# Reading a nanobody interface on an Aeropyrum HMA domain protein

The surface this nanobody covers is made of two helices and the loops and strand beside them. It belongs to our target, an HMA domain-containing protein from Aeropyrum.

Target sequence: MDNTVCGEACGAVVSMLESMGFTVSVSRESYATLTGGVARRDVVRGIRTSPQPAKVSVYLRGDGSIGKVHIFVRGSLGSPRLEALEEAGASVDEVDGDTIITVKRLRLEDLGGILAIVF

Starting nanobody: EVQLVESGGGLVQTGDSLRLSCAASGSTSLIASMAWFRQAPGKQRELVARVAINGELKYADFAKVRFTISRDTAKQTVYLQMSSLRPEDTAVYYCAVYAAPDRYWGQGTQVTVSS

Modelled complex:
Amino acid sequence: MDNTVCGEACGAVVSMLESMGFTVSVSRESYATLTGGVARRDVVRGIRTSPQPAKVSVYLRGDGSIGKVHIFVRGSLGSPRLEALEEAGASVDEVDGDTIITVKRLRLEDLGGILAIVF
Amino acid sequence: EVQLVESGGGLVQTGDSLRLSCAASGSTSLIASMAWFRQAPGKQRELVARVAINGELKYADFAKVRFTISRDTAKQTVYLQMSSLRPEDTAVYYCAVYAAPDRYWGQGTQVTVSS
């Protein structure tokens, strides 16, 4: 795990992913904003191999809200889960039998519900 | 179980505005989206507008310019601001929420637009 100091929002994401069986790492990075400025963000990444291989990346904004969640899951999810994700505003791609899910602009308190649809 | 209460319908004249409200209660799972549908007599229920939990919006073509959907997450309430109303907008308007795997419907509120 990176030795990055983890703020309150970041710590909540780490705890949530660990409770779901992910091995979690945190990094802090600078990025260019749409207006041309530079901002910093924490990225929380979880990897697990059981019960199915999956990766989750949570990109936190400077104010602690979630800018993006990116999820990889080995295999397909099935129609009921895909419909639920579409209704929640997710983009879902199926590539070579695996599933990639992207959700932009979430409140921190909604992350658990999105993950519950997937996992 | 989700319960929905719509309000704000009524009889108005062409060109008028109305604001519909719908409050949701009772959900124990994520409300993935809140939406408005409408149904004129003898027609199929059709989407008017939808707002996803992440804020993504969807509008039917007829609603894109004249209607605005919004959501107050603290109150679990969705609104539909309707402007420049026309007689063809006459219908029962239904609030809907999607809380997977089910979609829940309100009882509907009548909107009638006279010429």

Numbering runs sequentially along each chain, not by an antibody scheme. At the outset the binder touches the target's Glu83, Ala84, Glu86, Glu87 and Ala88 on one helix, Asp110, Gly113 and Ile114 on the other, and Gly89, Lys104, Arg105 and Arg107 nearby.

Every structure and binding outcome here comes from computation, not measurement. Each mutant is made from the best binder so far, called the parent, and compared with it.

## 1. Positions 33 and 56

Q: What does changing serine 33 to alanine and glutamate 56 to arginine do to the strength of the complex?

A: It is predicted to weaken it greatly, and no reliable pose emerges. In the parent, Ser33 of CDR1 hydrogen-bonds to target Glu87, and Glu56 of CDR2 forms a salt bridge with target Arg105. Alanine lacks the hydroxyl, and arginine would bring like charges together. Either could be responsible.

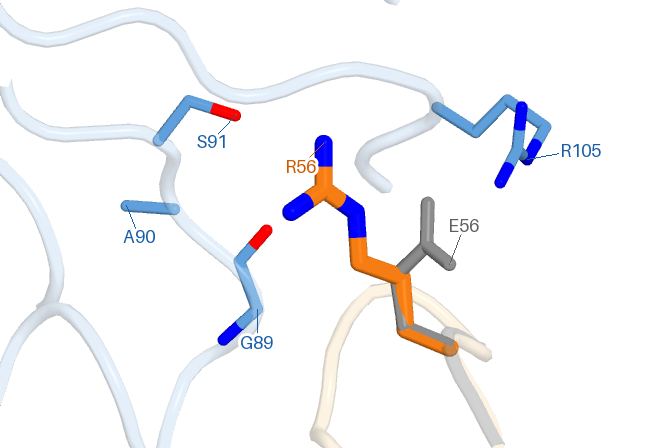
Glutamate 56 to arginine, laid onto the parent's pose near target Gly89 and Arg105, with the old side chain gray, the new one orange and target residues blue. Each close-up shows one of several predicted models, with close polar atoms joined by dashes; a bond that most other predictions lack is treated as absent in the text.

## 2. Position 30

Q: Would you expect leucine 30 to glycine to destabilise the complex?

A: Yes, it is likely destabilised severely. Leu30 in CDR1 rests against target Gly113 and Ile114, and the mutant cannot be placed with confidence. Removing the side chain probably leaves this nonpolar patch of helix uncovered.

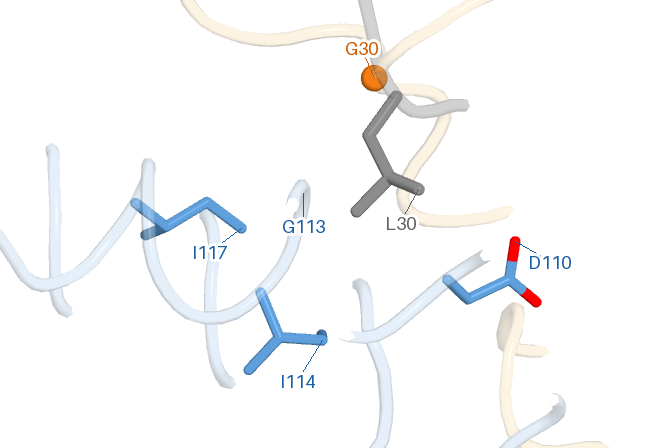
Leucine 30 to glycine, laid onto the parent's pose near target Gly113 and Ile114.

## 3. Positions 33 and 54

Q: Is binding preserved, improved or reduced following serine 33 to histidine and asparagine 54 to methionine?

A: Predicted binding is sharply reduced, with no dependable pose. Asn54 in CDR2 hydrogen-bonds to the backbone of target Gly89 and Lys104, which methionine's side chain cannot do in the same way. Histidine also puts a ring where a small serine meets target Glu87, so the blame cannot be divided.

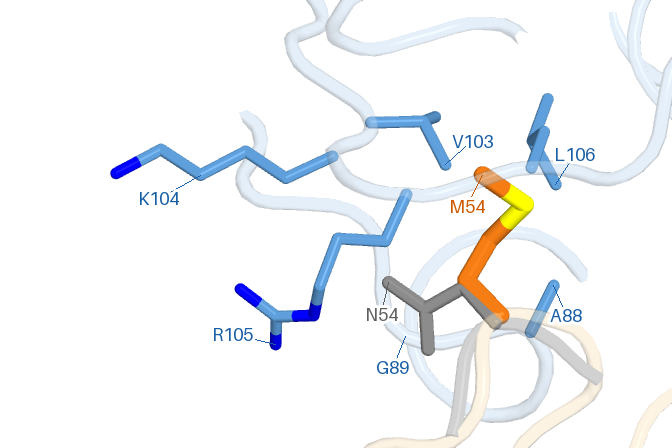
Asparagine 54 to methionine, laid onto the parent's pose near target Gly89 and Lys104.

## 4. Position 53

Q: What does isoleucine 53 to methionine do to the strength of the complex?

A: It weakens it greatly in the prediction, leaving the pose uncertain. Ile53 in CDR2 touches target Ala88 and Asp110, spanning both helices. Methionine is also hydrophobic, so the loss suggests that isoleucine's compact, branched shape matters.

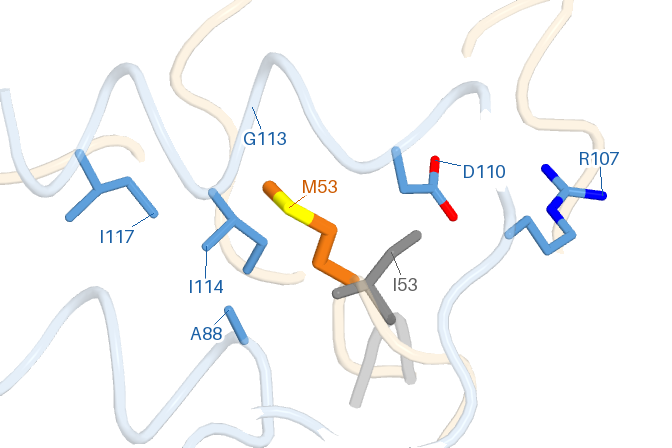
Isoleucine 53 to methionine, with target Ala88, Asp110 and Ile114.

## 5. Positions 30 and 33

Q: Would you expect leucine 30 to proline with serine 33 to alanine to destabilise the complex?

A: Yes, a large loss of stability is likely, and no convincing pose is found. Proline constrains the loop and has less reach than leucine toward target Gly113 and Ile114, while alanine gives up the hydrogen bond to target Glu87. Both may contribute.

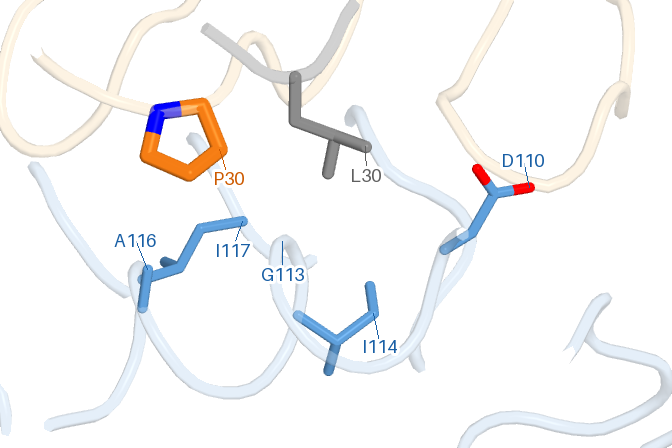
Leucine 30 to proline, with target Gly113, Ile114 and Ile117.

## 6. Positions 52 and 101

Q: Is binding preserved, improved or reduced following alanine 52 to glycine and proline 101 to valine?

A: Computed binding is much reduced, and the binder finds no settled position. Ala52 in CDR2 sits against target Ala88, whereas Pro101 in CDR3 makes no consistent contact. Losing the methyl group at 52 is the more obvious suspect, though either change could loosen its loop.

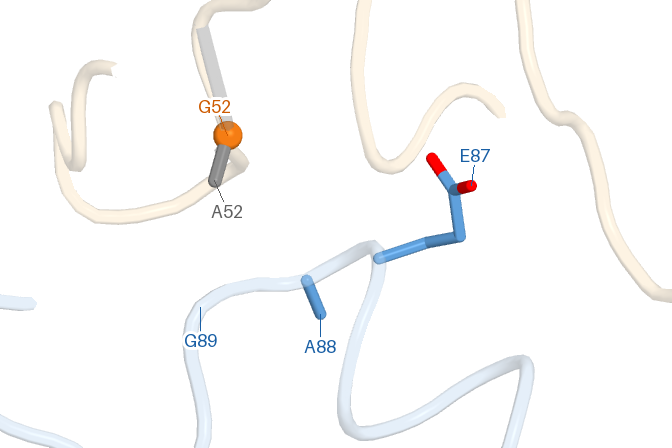
Alanine 52 to glycine, laid onto the parent's pose near target Glu87, Ala88 and Gly89.

## 7. Position 33

Q: What does serine 33 to glutamine do to the strength of the complex?

A: It is expected to weaken it greatly, with no trustworthy pose. Glutamine can donate hydrogen bonds too, but it is much longer than serine. The space beside target Glu87 probably suits only a short donor.

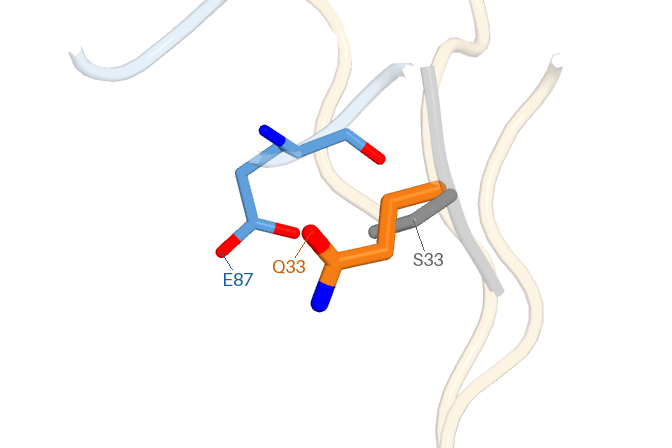
Serine 33 to glutamine, laid onto the parent's pose beside target Glu87.

## 8. Positions 30 and 100

Q: Would you expect leucine 30 to phenylalanine with alanine 100 to glycine to destabilise the complex?

A: No, the complex is likely stabilised. Phe30 keeps leucine's contacts with target Gly113 and Ile114 and also reaches Ile117. A glycine in a helix leaves a flat spot where a ring can lie, which may explain the gain. In CDR3, Ala100 only grazes target Ala84, and Gly100 makes no lasting contact. Neither change is tested alone, and both pass into the new parent.

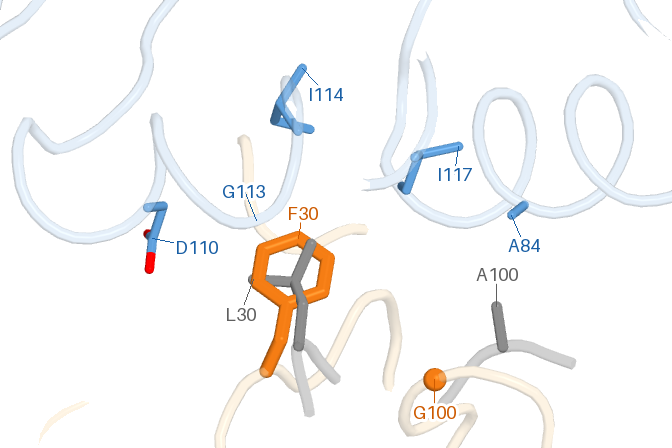
Leucine 30 to phenylalanine and alanine 100 to glycine, with target Ala84, Gly113, Ile114 and Ile117.

## 9. Positions 33 and 53

Q: Is binding preserved, improved or reduced following serine 33 to leucine and isoleucine 53 to phenylalanine?

A: Modelled binding is heavily reduced, and the pose becomes unreliable. Leucine cannot hydrogen-bond to target Glu87, and phenylalanine may be too broad for isoleucine's place against target Ala88 and Asp110. Each position has already proved sensitive on its own.

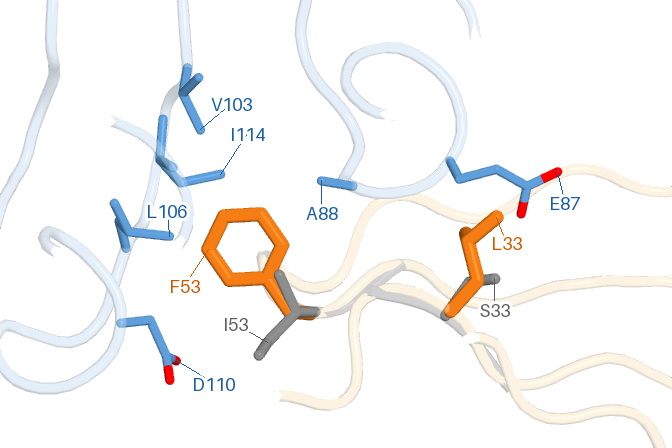
Serine 33 to leucine and isoleucine 53 to phenylalanine, laid onto the parent's pose near target Glu87, Ala88 and Asp110.

## 10. Position 54

Q: What does asparagine 54 to alanine do to the strength of the complex?

A: It is predicted to weaken it severely, leaving no clear pose. The parent's Asn54 touches target Gly89 and Val103 and hydrogen-bonds to the backbone of Gly89 and Lys104. Alanine is unlikely to clash, so the missing amide is the probable cause.

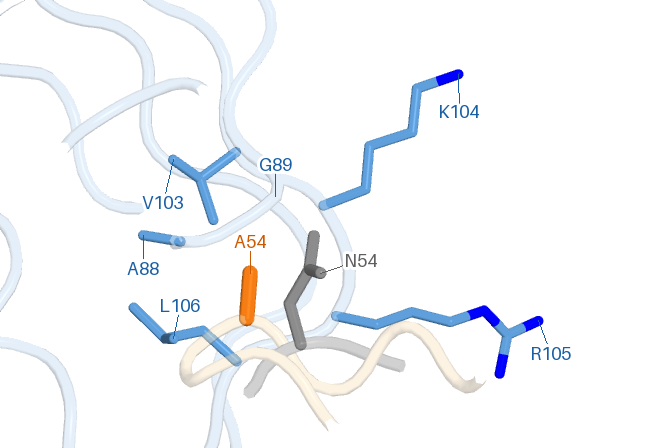
Asparagine 54 to alanine, with target Gly89, Val103 and Lys104.

## 11. Positions 98 and 103

Q: Would you expect tyrosine 98 to tryptophan with arginine 103 to tryptophan to destabilise the complex?

A: Yes, it is likely destabilised. In CDR3, Trp98 lies against target Ala84 and Glu87 just as the tyrosine does. Trp103 still touches target Glu87 but loses arginine's salt bridge to it. That lost charge pair plausibly explains the decline, although the changes come together.

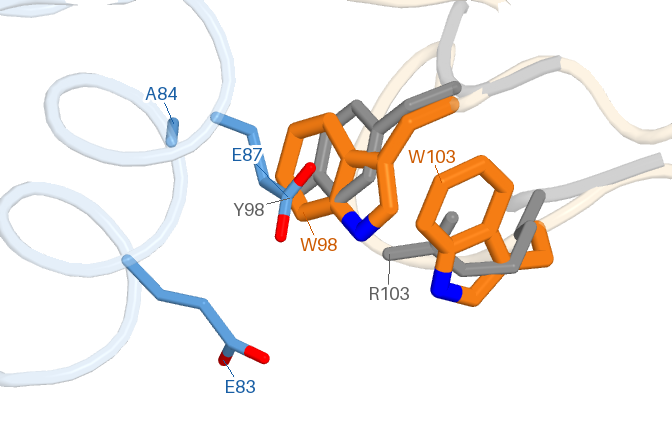
Tyrosine 98 to tryptophan and arginine 103 to tryptophan, with target Glu83, Ala84 and Glu87.

## 12. Position 52

Q: Is binding preserved, improved or reduced following alanine 52 to serine?

A: Predicted binding is improved. Ser52 keeps alanine's contact with target Ala88 and adds hydrogen bonds to the backbone of target Glu87 and Gly89. Backbone groups at the end of a helix often lack partners, and a hydroxyl can supply one with little added bulk. This change stands alone, so it earns the credit, and it joins the parent.

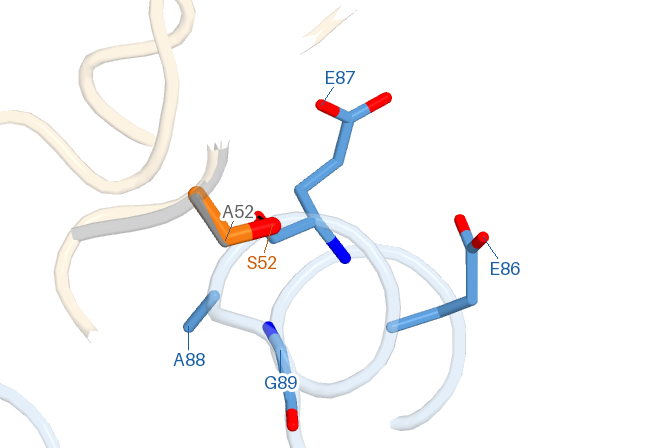
Alanine 52 to serine, with target Glu87, Ala88 and Gly89.

## 13. Positions 50 and 56

Q: What does arginine 50 to tyrosine with glutamate 56 to aspartate do to the strength of the complex?

A: It weakens it greatly in the model, and no firm pose remains. Arg50 in CDR2 forms salt bridges with target Glu86 and Glu87, which neutral tyrosine cannot replace. Aspartate keeps its charge but may fall short of target Arg105. We cannot tell which matters more.

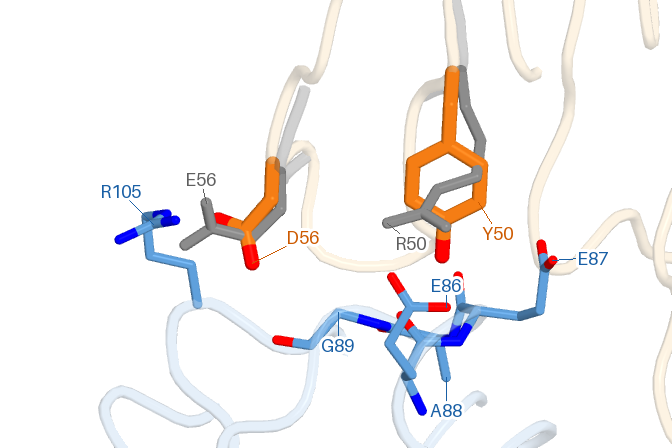
Arginine 50 to tyrosine and glutamate 56 to aspartate, laid onto the parent's pose near target Glu86, Glu87 and Arg105.

## 14. Position 33

Q: Would you expect serine 33 to asparagine to destabilise the complex?

A: Yes, it is likely destabilised severely, with no credible pose. Asparagine is shorter than glutamine, yet it too fails to stand in for serine against target Glu87. The size and geometry of the donor both appear to matter.

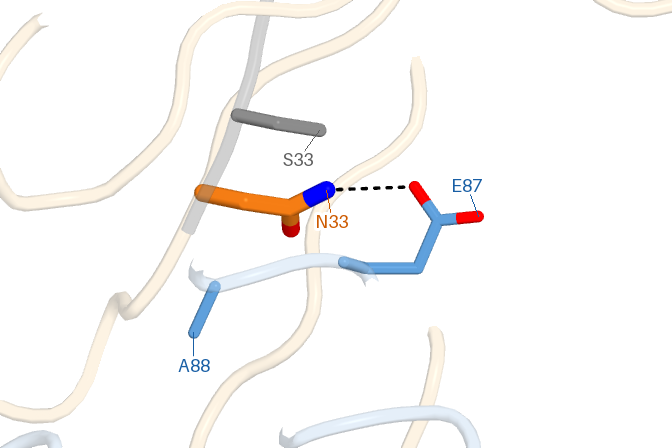
Serine 33 to asparagine, with target Glu87 and Ala88.

## 15. Positions 32 and 52

Q: Is binding preserved, improved or reduced following alanine 32 to tyrosine and serine 52 to glycine?

A: Expected binding is far lower, and the placement is uncertain. Ala32 in CDR1 lies close against target Glu87 and Ala88, where a tyrosine may not fit. Glycine meanwhile removes the hydroxyl that bonds to the backbone of target Glu87 and Gly89. Either could suffice.

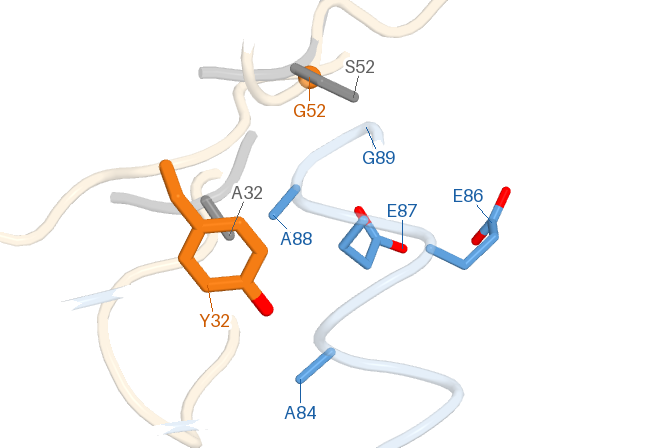
Alanine 32 to tyrosine and serine 52 to glycine, laid onto the parent's pose near target Glu87, Ala88 and Gly89.

## 16. Positions 33 and 52

Q: What does serine 33 to arginine with serine 52 to tyrosine do to the strength of the complex?

A: It is computed to weaken it greatly, without a reliable pose. Arginine's charge should suit target Glu87, but both changes put large side chains where small serines hydrogen-bond to the end of that helix. Crowding probably outweighs any attraction.

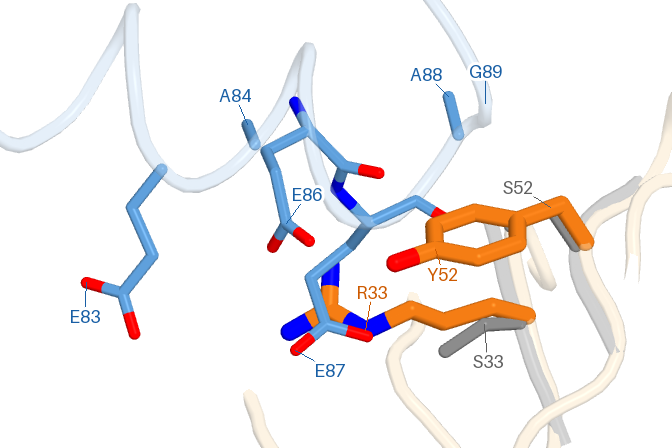
Serine 33 to arginine and serine 52 to tyrosine, laid onto the parent's pose near target Glu87, Ala88 and Gly89.

## 17. Position 98

Q: Would you expect tyrosine 98 to glutamine to destabilise the complex?

A: Yes, it is likely destabilised. Gln98 still touches target Glu87 but no longer covers Ala84. Elsewhere, the binder's Arg50 loses its salt bridge to target Glu86, and its Asn54 loses contact with target Val103. A smaller, neutral side chain seems to support the interface less well.

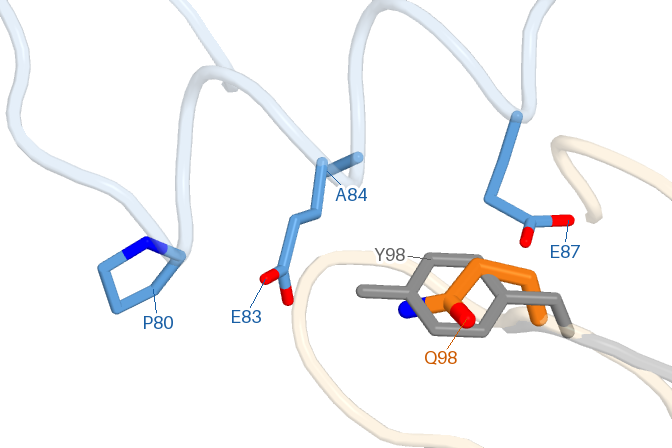
Tyrosine 98 to glutamine, with target Glu83, Ala84 and Glu87.

## 18. Positions 33 and 103

Q: Is binding preserved, improved or reduced following serine 33 to threonine and arginine 103 to leucine?

A: Predicted binding is greatly reduced, with no well-defined pose. Both parent residues engage target Glu87. Leucine abolishes the salt bridge, while threonine keeps a hydroxyl but adds a methyl group. The earlier mutant lacking Arg103 keeps its pose, which hints that threonine contributes here without proving it.

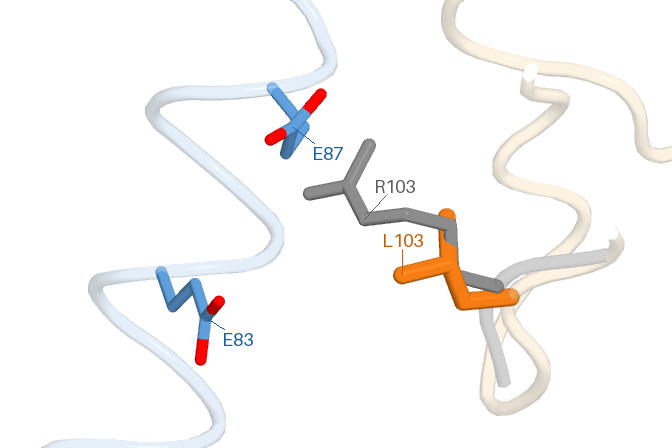
Arginine 103 to leucine, laid onto the parent's pose near target Glu83 and Glu87.

## 19. Positions 98 and 101

Q: What does tyrosine 98 to arginine with proline 101 to valine do to the strength of the complex?

A: It is predicted to strengthen it. Arg98 keeps tyrosine's contacts with target Ala84 and Glu87 and adds salt bridges to Glu83 and Glu87. Val101 meets target Pro80 and Arg81, where proline has no regular partner. Elsewhere, Phe30 gains contact with target Asp110, while Ala32 loses touch with target Glu87 and Arg50 loses its salt bridges to target Glu86 and Glu87.

Either change could drive the gain, and both are kept. Valine's presence here also suggests that glycine 52 is the problem in mutant 6, although the parents differ.

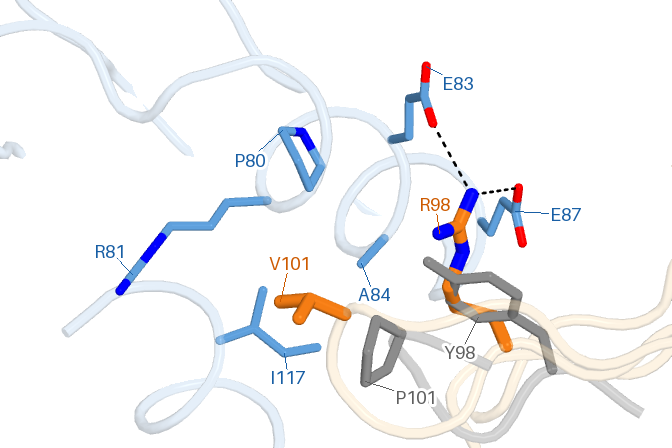
Tyrosine 98 to arginine and proline 101 to valine, with target Pro80, Arg81, Glu83, Ala84 and Glu87.

## What this target wants from a binder

Mutant 19 is the best design overall. It carries leucine 30 to phenylalanine, alanine 52 to serine, tyrosine 98 to arginine, alanine 100 to glycine and proline 101 to valine. It is predicted to bind far better than the starting nanobody, with a confidently modelled interface.

Final nanobody: EVQLVESGGGLVQTGDSLRLSCAASGSTSFIASMAWFRQAPGKQRELVARVSINGELKYADFAKVRFTISRDTAKQTVYLQMSSLRPEDTAVYYCAVRAGVDRYWGQGTQVTVSS

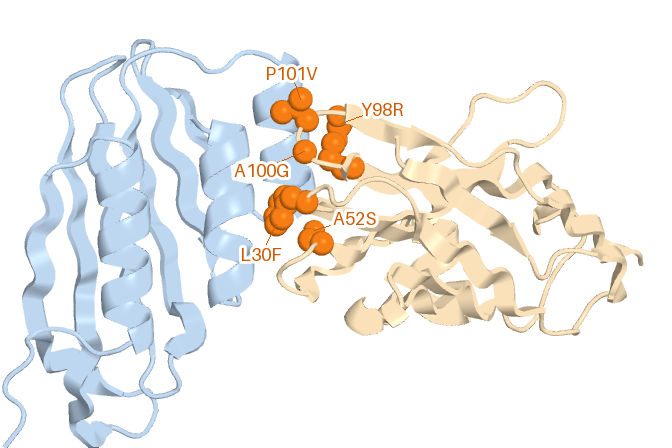
The whole final complex, with the target pale blue, the binder pale orange and side chains that differ from the start as orange spheres.

The predictions favor a binder organised around target Glu87, with serine at 33 hydrogen-bonding to it and arginines at 98 and 103 pairing with its charge. Arginine 98 also reaches target Glu83. At the end of that helix, they favor serine at 52 and asparagine at 54, whose short polar side chains bond to the target's backbone.

For packing, they favor a large hydrophobic residue at 30 over target Gly113, Ile114 and Ile117, and isoleucine at 53 between the helices. Valine at 101 beside target Pro80 and Arg81, and the retained Ala32, Arg50 and Glu56, are supported only by paired changes.

The predictions argue against replacing Ser33, even with another polar residue, and against shrinking position 30, reshaping Ile53 or removing the amide of Asn54. With less certainty, they also discourage bulk at 32 or 52, glycine at 52, and giving up the positive charge at 103.